Designing a Minibinder for a Nuclear Transport Factor 2 Family Protein

A surface that mixes oily and charged groups poses a chemical dilemma: a binder must cover the nonpolar patches while replacing the water it strips from polar ones. The target here, a nuclear transport factor 2 family protein from the Rhizobium/Agrobacterium group, presented such a surface, with aromatic and aliphatic side chains lying among arginines and glutamates. All structures were modeled, so every effect on binding is a prediction and not a measurement.

Target sequence: MTERQSILEPVAKQLDAYNAKNIEAFMEQWAPDCRIYAFPDTLLADGTAEIRSRHIERFREPDLHGRLIARHITGNMVTDIECVTRNFPEGKGEIDVLCLYEIERGKIARAWFKMGEKRLLG

Starting binder, 83 residues: EELTEEQKKKFKIEFYKKAEKLFNEVQKAGKKVTKKELEELFKELLEELAKNADPERAKAVKEFRKEMKKEGWSAVLNIVVPR

Predicted complex (target, then binder):
């Protein structure tokens, strides 16, 4: 596996698992000491147990889907531009998301999410 | 005296719209904010919406408090942070 592949693969597999709502395949892509932040520095989930718990809840949304718009690699980081479909309290909608992933030893060590435009699909 | 599902949904929509706006304003301000501090801000939001509540809103607030006791206030962050 090339170094480029080892950086891109966990991010690609995590998005596939997210879209399949497959919690076990999703969790396989995260490092033991992984963290999720709301950009720039608000810690949302610390460690695999918290990341799992967050996504078990998220995966209950029947219309959940992250559509990949663009993916770029910079060193050991991957930037995804996504349009995410959610079942919001006010109805089904889409939201643009900037996703940053830092990769260590073929796993996602840290992620940052920043929200963009939200659009209701009702 | 149970609220209809539509009445419960109406309040939840109002709360989450305001929670989302509050979260975005905090992030835009650029100050470092912890998860616990965000949860306290969401609790304060609920208490603000409860002030001078008419009977329907008072019932909706009571039901929302029950939901938060069961699920925890981190559930609000799961909704407002979309990824």
């Amino acid at each position: 596996m090339t170094e480029r592949q080892s950086i891109l693969e966990p991010v690609a597999k995590q998005l596939d698992a997210y879209n399949a709502k497959n919690i076990e395949a999703f969790m396989e892509q995260w490092a033991p000491d992984c963290r999720i932040y709301a950009f720039p520095d608000t810690l949302l989930a610390d460690g695999t147990a918290e990341i799992r718990s967050r996504h078990i809840e998220r995966f209950r949304e029947p219309d959940l889907h992250g559509r990949l718009i663009a993916r770029h690699i910079t060193g050991n980081m991957v930037t995804d531009i996504e349009c995410v479909t959610r079942n919001f309290p006010e109805g089904k909608g889409e939201i643009d998301v900037l996703c940053l992933y830092e990769i260590e030893r073929g796993k996602i060590a840290r992620a940052w999410f920043k929200m963009g435009e939200k659009r209701l699909l009702g | 005296e149970e609220l209809t599902e539509e009445q419960k949904k109406k309040f939840k929509i109002e709360f989450y719209k305001k929670a989302e706006k509050l979260f975005n304003e905090v992030q835009k301000a650029g100050k470092k904010v912890t998860k616990k501090e965000l949860e306290e801000l969401f609790k304060e939001l609920l208490e603000e919406l409860a002030k001078n509540a008419d009977p329907e809103r008072a019932k909706a607030v009571k039901e929302f408090r029950k939901e938060m006791k069961k699920e925890g206030w981190s559930a609000v962050l799961n909704i407002v942070v979309p990824r």

Each mutant was built on the running best, initially the starting binder, and compared with it. Mutations always refer to the binder, and the residues it contacts belong to the target.

Consider K35I, in the binder's second helix, where lysine hydrogen-bonded to the backbone of target L44. Relative to the running best, predicted affinity was lowered. Isoleucine lay against L43 and L44 but could not make the side-chain hydrogen bond, and the added nonpolar contact apparently did not compensate.

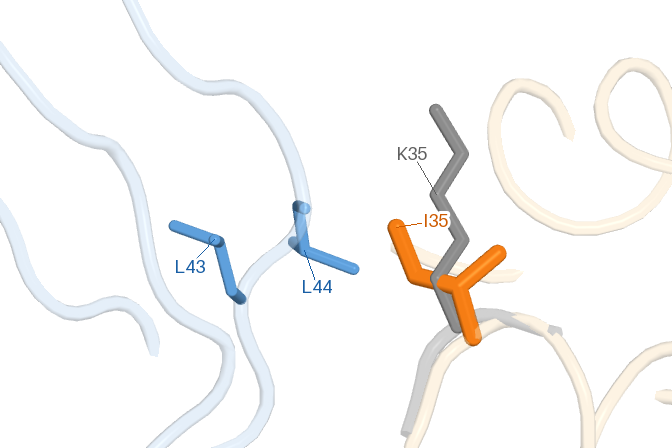
K35I beside target L43 and L44, with the old side chain in gray, the new one in orange and target residues in blue. In every panel, a dashed line is a polar contact in that particular model; a bond that most other predictions lack is treated as absent in the text.

V33T altered a loop residue whose backbone hydrogen-bonded to target T42. It was evaluated for its effect on modeled binding, and the call was neutral. Threonine, similar in shape to valine, kept that bond, although binder E20 no longer rested against target K118. The mutation was not retained.

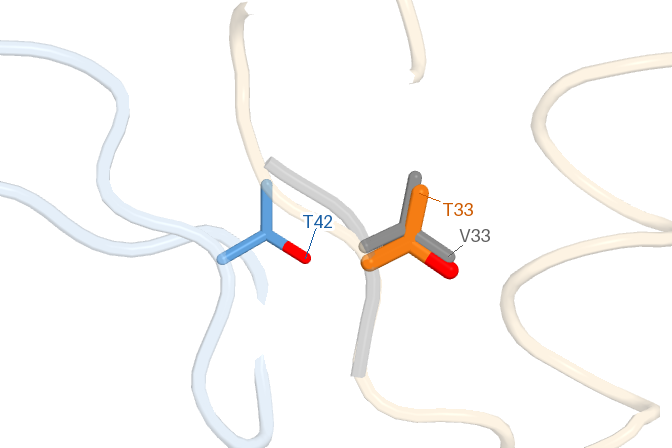
V33T beside target T42.

F23Q+K35Y replaced a first-helix phenylalanine lying against target A38 and M115, along with the lysine bonded to L44. This variant showed greatly reduced predicted binding. The model could not place the binder reliably, leaving no contacts to interpret. Loss of a nonpolar anchor and crowding by tyrosine were both plausible, but could not be separated.

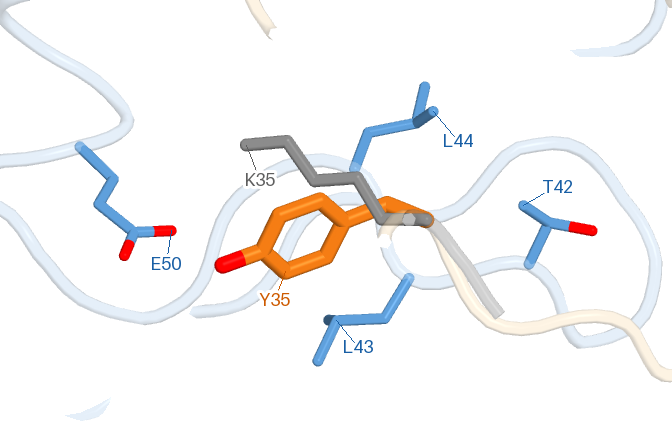
K35Y with target T42, L43, L44 and E50.

Consider I13Y+Q27K, both in the first helix. I13 touched target P89 and E90, and Q27 hydrogen-bonded to the backbone of F39. Predicted affinity fell. Tyrosine touched only E90, lysine bonded to T42 instead of F39, and binder N78 switched its side-chain bond from R54 to R58. Either mutation might have disturbed the seating of the helix.

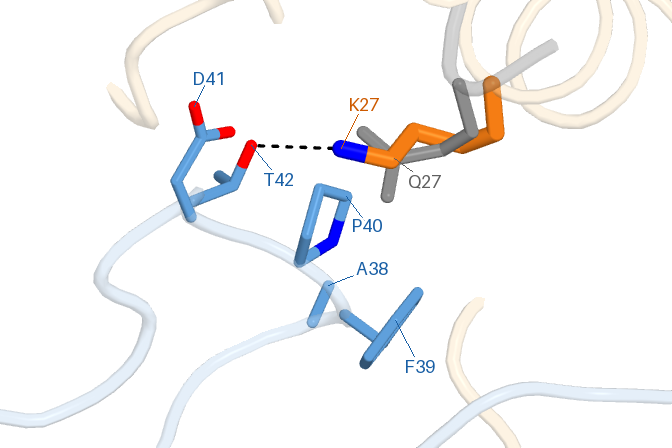
Q27K with the target segment from A38 to T42.

A58L+I79Q paired a third-helix alanine lacking persistent target contact with a fourth-helix isoleucine that rested on target P89. The computed effect was neutral. Leucine stayed out of the interface, while glutamine kept the P89 contact and added a hydrogen bond to R86. That bond may only have repaid the cost of removing water from its partners.

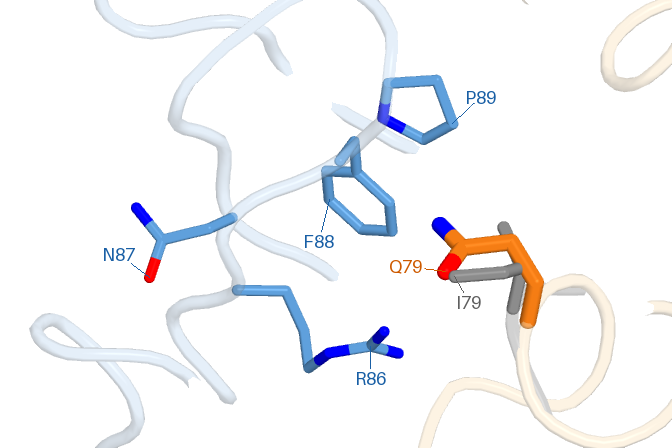
I79Q with target R86, N87, F88 and P89.

K35R+R83Q changed the lysine bonded to L44 and the binder's terminal arginine. R83 hydrogen-bonded to target Q14 and Y101, formed a salt bridge with E82, lay against Y18, V97 and F113, and bonded through its backbone to R58. The variant showed reduced predicted binding. R35 kept the L44 bond and added a salt bridge to E50. Q83 touched C99 and F113 and held the R58 bond, but lost Q14, Y101 and E82, which made it the likelier culprit.

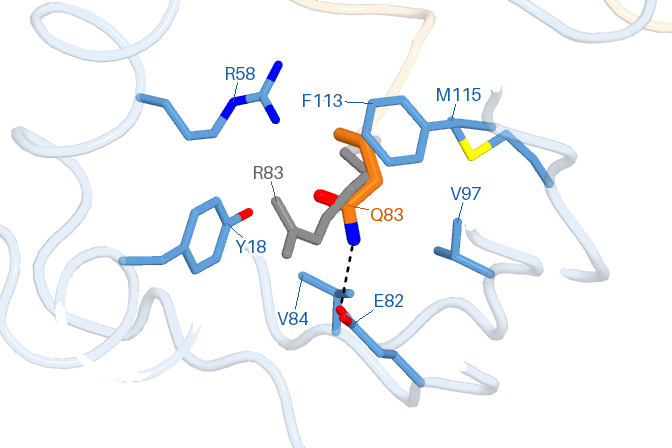
R83Q with target residues including Y18, R58, E82, V97 and F113.

Consider L77I, at a fourth-helix leucine that leaned against target L44. Predicted affinity was neither raised nor lowered. Isoleucine only grazed L44 and R54, suggesting that the leucine's contact had been worth little, and the mutation was left out.

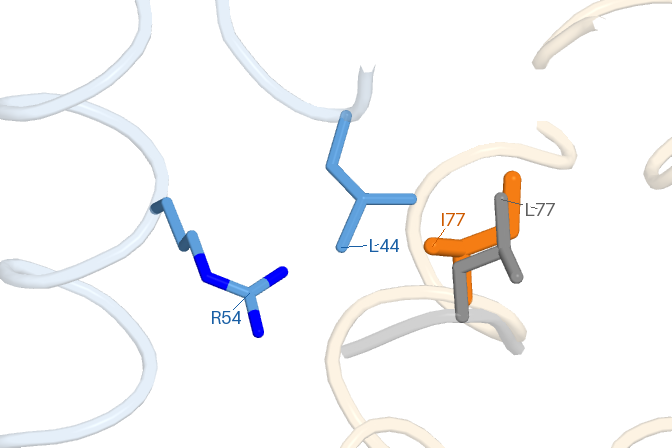
L77I near target L44 and R54.

K12T changed a first-helix lysine that had no lasting contact with the target. The call on modeled binding was neutral. Threonine made no regular contact either, so the lost charge presumably lay too far from the interface to matter.

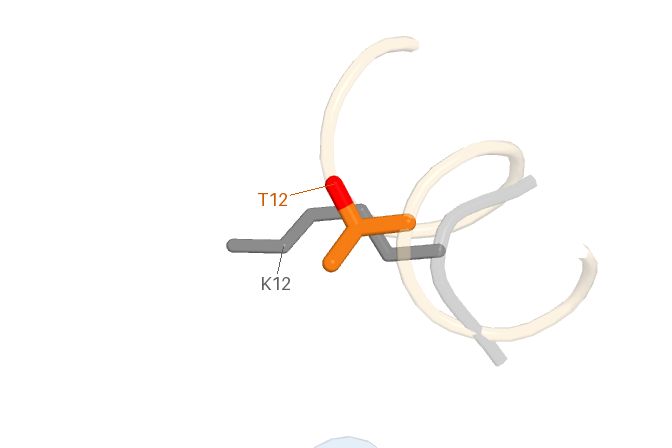
K12T, with no target residue near enough to be drawn.

K35R+I79V revisited the lysine bonded to target L44 and the isoleucine on P89. The variant showed essentially unchanged predicted binding. Valine still reached P89, and arginine again bonded to L44 and paired with E50. The extra salt bridge brought no evident gain, perhaps because water competes well for surface charges.

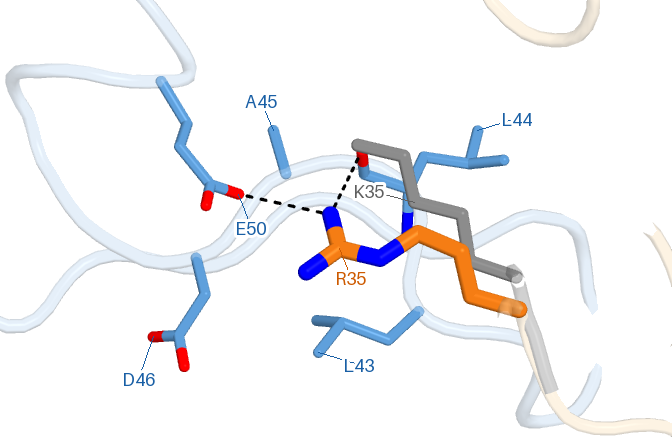
K35R with target L43, L44, A45, D46 and E50.

Consider E1G, at the binder's amino terminus, where glutamate did not engage the target. Predicted affinity stayed about level. Glycine likewise remained clear of the interface, and the starting binder was still the running best.

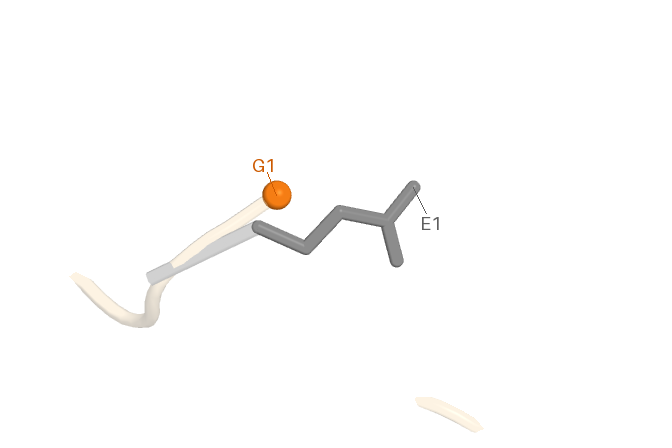
E1G, with no target residue within drawing range.

R83Q, made alone, replaced the arginine that linked target Q14, Y101 and E82. The computed effect was strongly unfavorable. Glutamine touched F113, hydrogen-bonded to H55 and used its backbone to bond with Y18 and R58, but the original polar network was gone. Shorter and uncharged, it apparently could not serve a pocket containing a carboxylate. The contacts did not explain why the earlier pairing with K35R had suffered less.

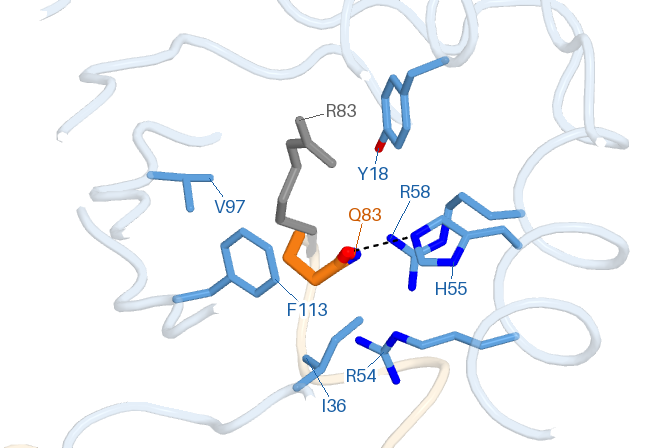
R83Q with target residues including Y18, H55, R58 and F113.

Y16L+R83H changed a first-helix tyrosine resting on target P89, together with the same pocket arginine. The variant showed sharply reduced predicted binding. Leucine preserved the P89 contact. Histidine lay against Y18 and F113 and hydrogen-bonded to E82, but made no salt bridge and missed Q14 and Y101. Its short reach and usually neutral ring offered a likely explanation, although Y16L could have contributed.

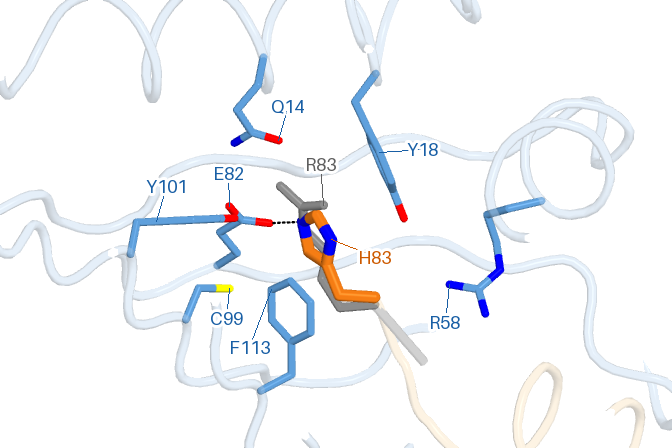
R83H with target residues including Q14, Y18, E82, Y101 and F113.

Consider V33T+K35A, which changed both the valine bonded through its backbone to target T42 and the lysine bonded to L44. Predicted affinity was raised, and this mutant became the running best. T33 lay against T42 and made backbone-to-backbone hydrogen bonds with D41 and L43. A35 also paired with the L43 backbone and touched L44. Farther away, binder N78 exchanged its R54 bond for bonds to R58 and R86.

The small alanine probably let the two main chains approach and pair, as neighboring strands do in a sheet. Since V33T alone had been neutral, the gain seemed to require K35A, but whether alanine would suffice without threonine was not tested.

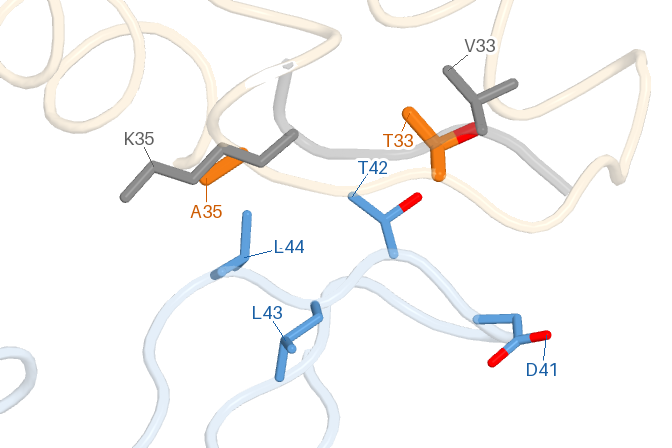
K35A and V33T with target D41, T42, L43 and L44.

K32Y+A35R altered a loop lysine lying against target D41 and the new alanine paired with L43. The call on modeled binding was unfavorable. Tyrosine lost touch with the target. Arginine bonded to L44 and E50, but the backbone pairing of both positions 33 and 35 disappeared. This fitted the idea that a long side chain at 35 held the chains apart, though K32Y might have shared the blame.

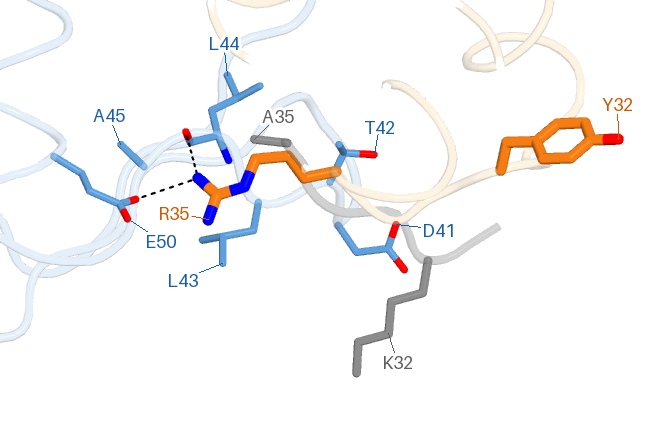
A35R and K32Y with target D41 to A45 and E50.

N78E replaced a fourth-helix asparagine whose side chain bonded to target R58 and whose backbone bonded to R58 and R86. The variant showed no appreciable change in predicted binding. Glutamate kept the backbone bonds and formed salt bridges with R54 and R58, while binder I13 slipped off P89. The cost of dehydrating a charge near target E57 may have offset the attraction, and N78 was kept.

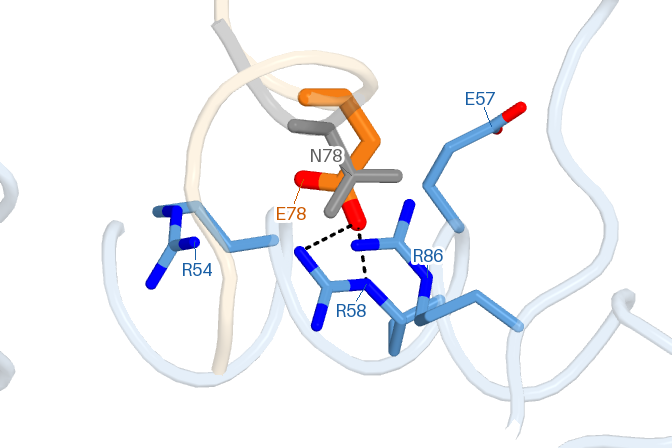
N78E with target R54, E57, R58 and R86.

Consider Q27T+P82S. Binder Q27 hydrogen-bonded to target F39 and T42, while P82, in the tail, lay against F88, I95 and M115 and bonded through its backbone to R58 and R86. Predicted affinity was about the same. Threonine only brushed the target, and serine gave up the nonpolar contacts but bonded to both arginines. Binder F23 gained contact with M115, which may have compensated in part. Neither mutation was carried forward.

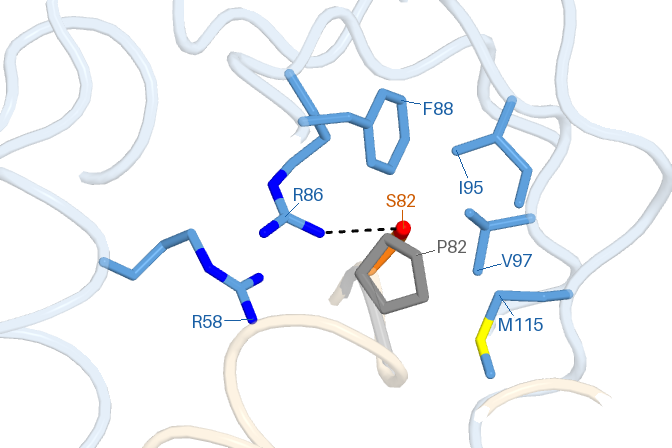
P82S with target R58, R86, F88, I95, V97 and M115.

L77I was evaluated again, now alongside T33 and A35, where the leucine made only glancing contact with target L44 and R54. The computed effect was favorable, and the mutant became the running best. Isoleucine touched those residues just as lightly, so its own contacts did not explain the gain. Elsewhere, binder F23 met M115, P82 reached V97, and the V81 backbone bonded to R86 in place of R54. The branched side chain may have subtly repositioned the tail, a benefit not seen in the starting binder.

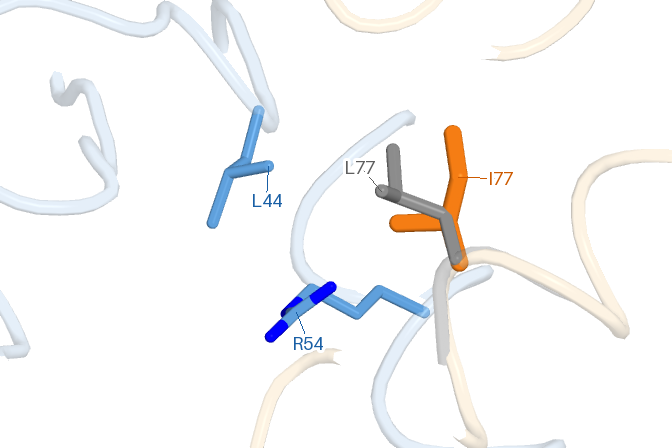
L77I with target L44 and R54.

R83Q was then made in this background, where arginine still joined target Q14, Y101 and E82. The variant showed greatly reduced predicted binding. Glutamine lay against Y18 and F113 but lost all of those polar partners, and the bonds from binder V81 to R86 and T33 to D41 vanished too. The improvements elsewhere apparently could not substitute for a well-filled pocket.

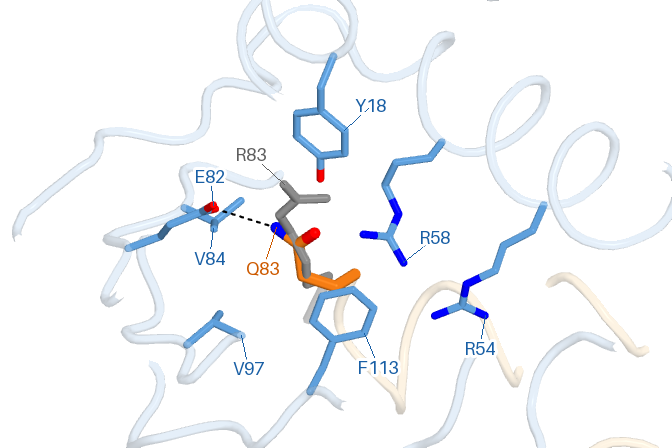
R83Q with target residues including Y18, R54, E82 and F113.

The best design overall carried V33T+K35A+L77I. It was predicted to bind far better than the starting binder, and its interface was modeled with confidence.

Final binder: EELTEEQKKKFKIEFYKKAEKLFNEVQKAGKKTTAKELEELFKELLEELAKNADPERAKAVKEFRKEMKKEGWSAVINIVVPR

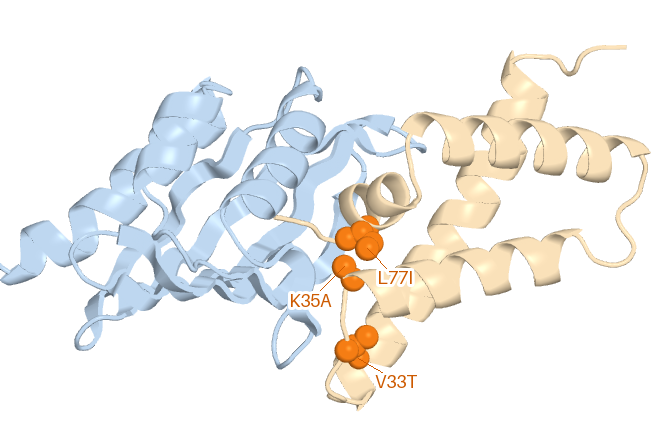
The final complex, with the target in pale blue, the binder in pale orange and the side chains that differ from the start as orange spheres.

Above all, the predictions favored arginine at binder position 83, long enough to lie along target Y18, V97 and F113 while its charged tip engaged Q14, Y101 and E82. Every mutant with glutamine or histidine there fared worse. They also favored backbone pairing with target D41 and L43, obtained with threonine at 33 and a small alanine at 35. Larger residues at 35 brought no predicted gain, even with an added salt bridge.

Around these anchors, the favored design kept nonpolar F23 against target A38 and M115, Y16 and I79 against P89, and the backbone of residues 78, 81 and 82 bonded to R58 and R86. Positions 78 and 79 tolerated other side chains, and isoleucine at 77 helped only after the changes at 33 and 35. The models argued against shortening or neutralizing the pocket arginine, crowding the paired backbones, and expecting extra surface salt bridges alone to strengthen binding.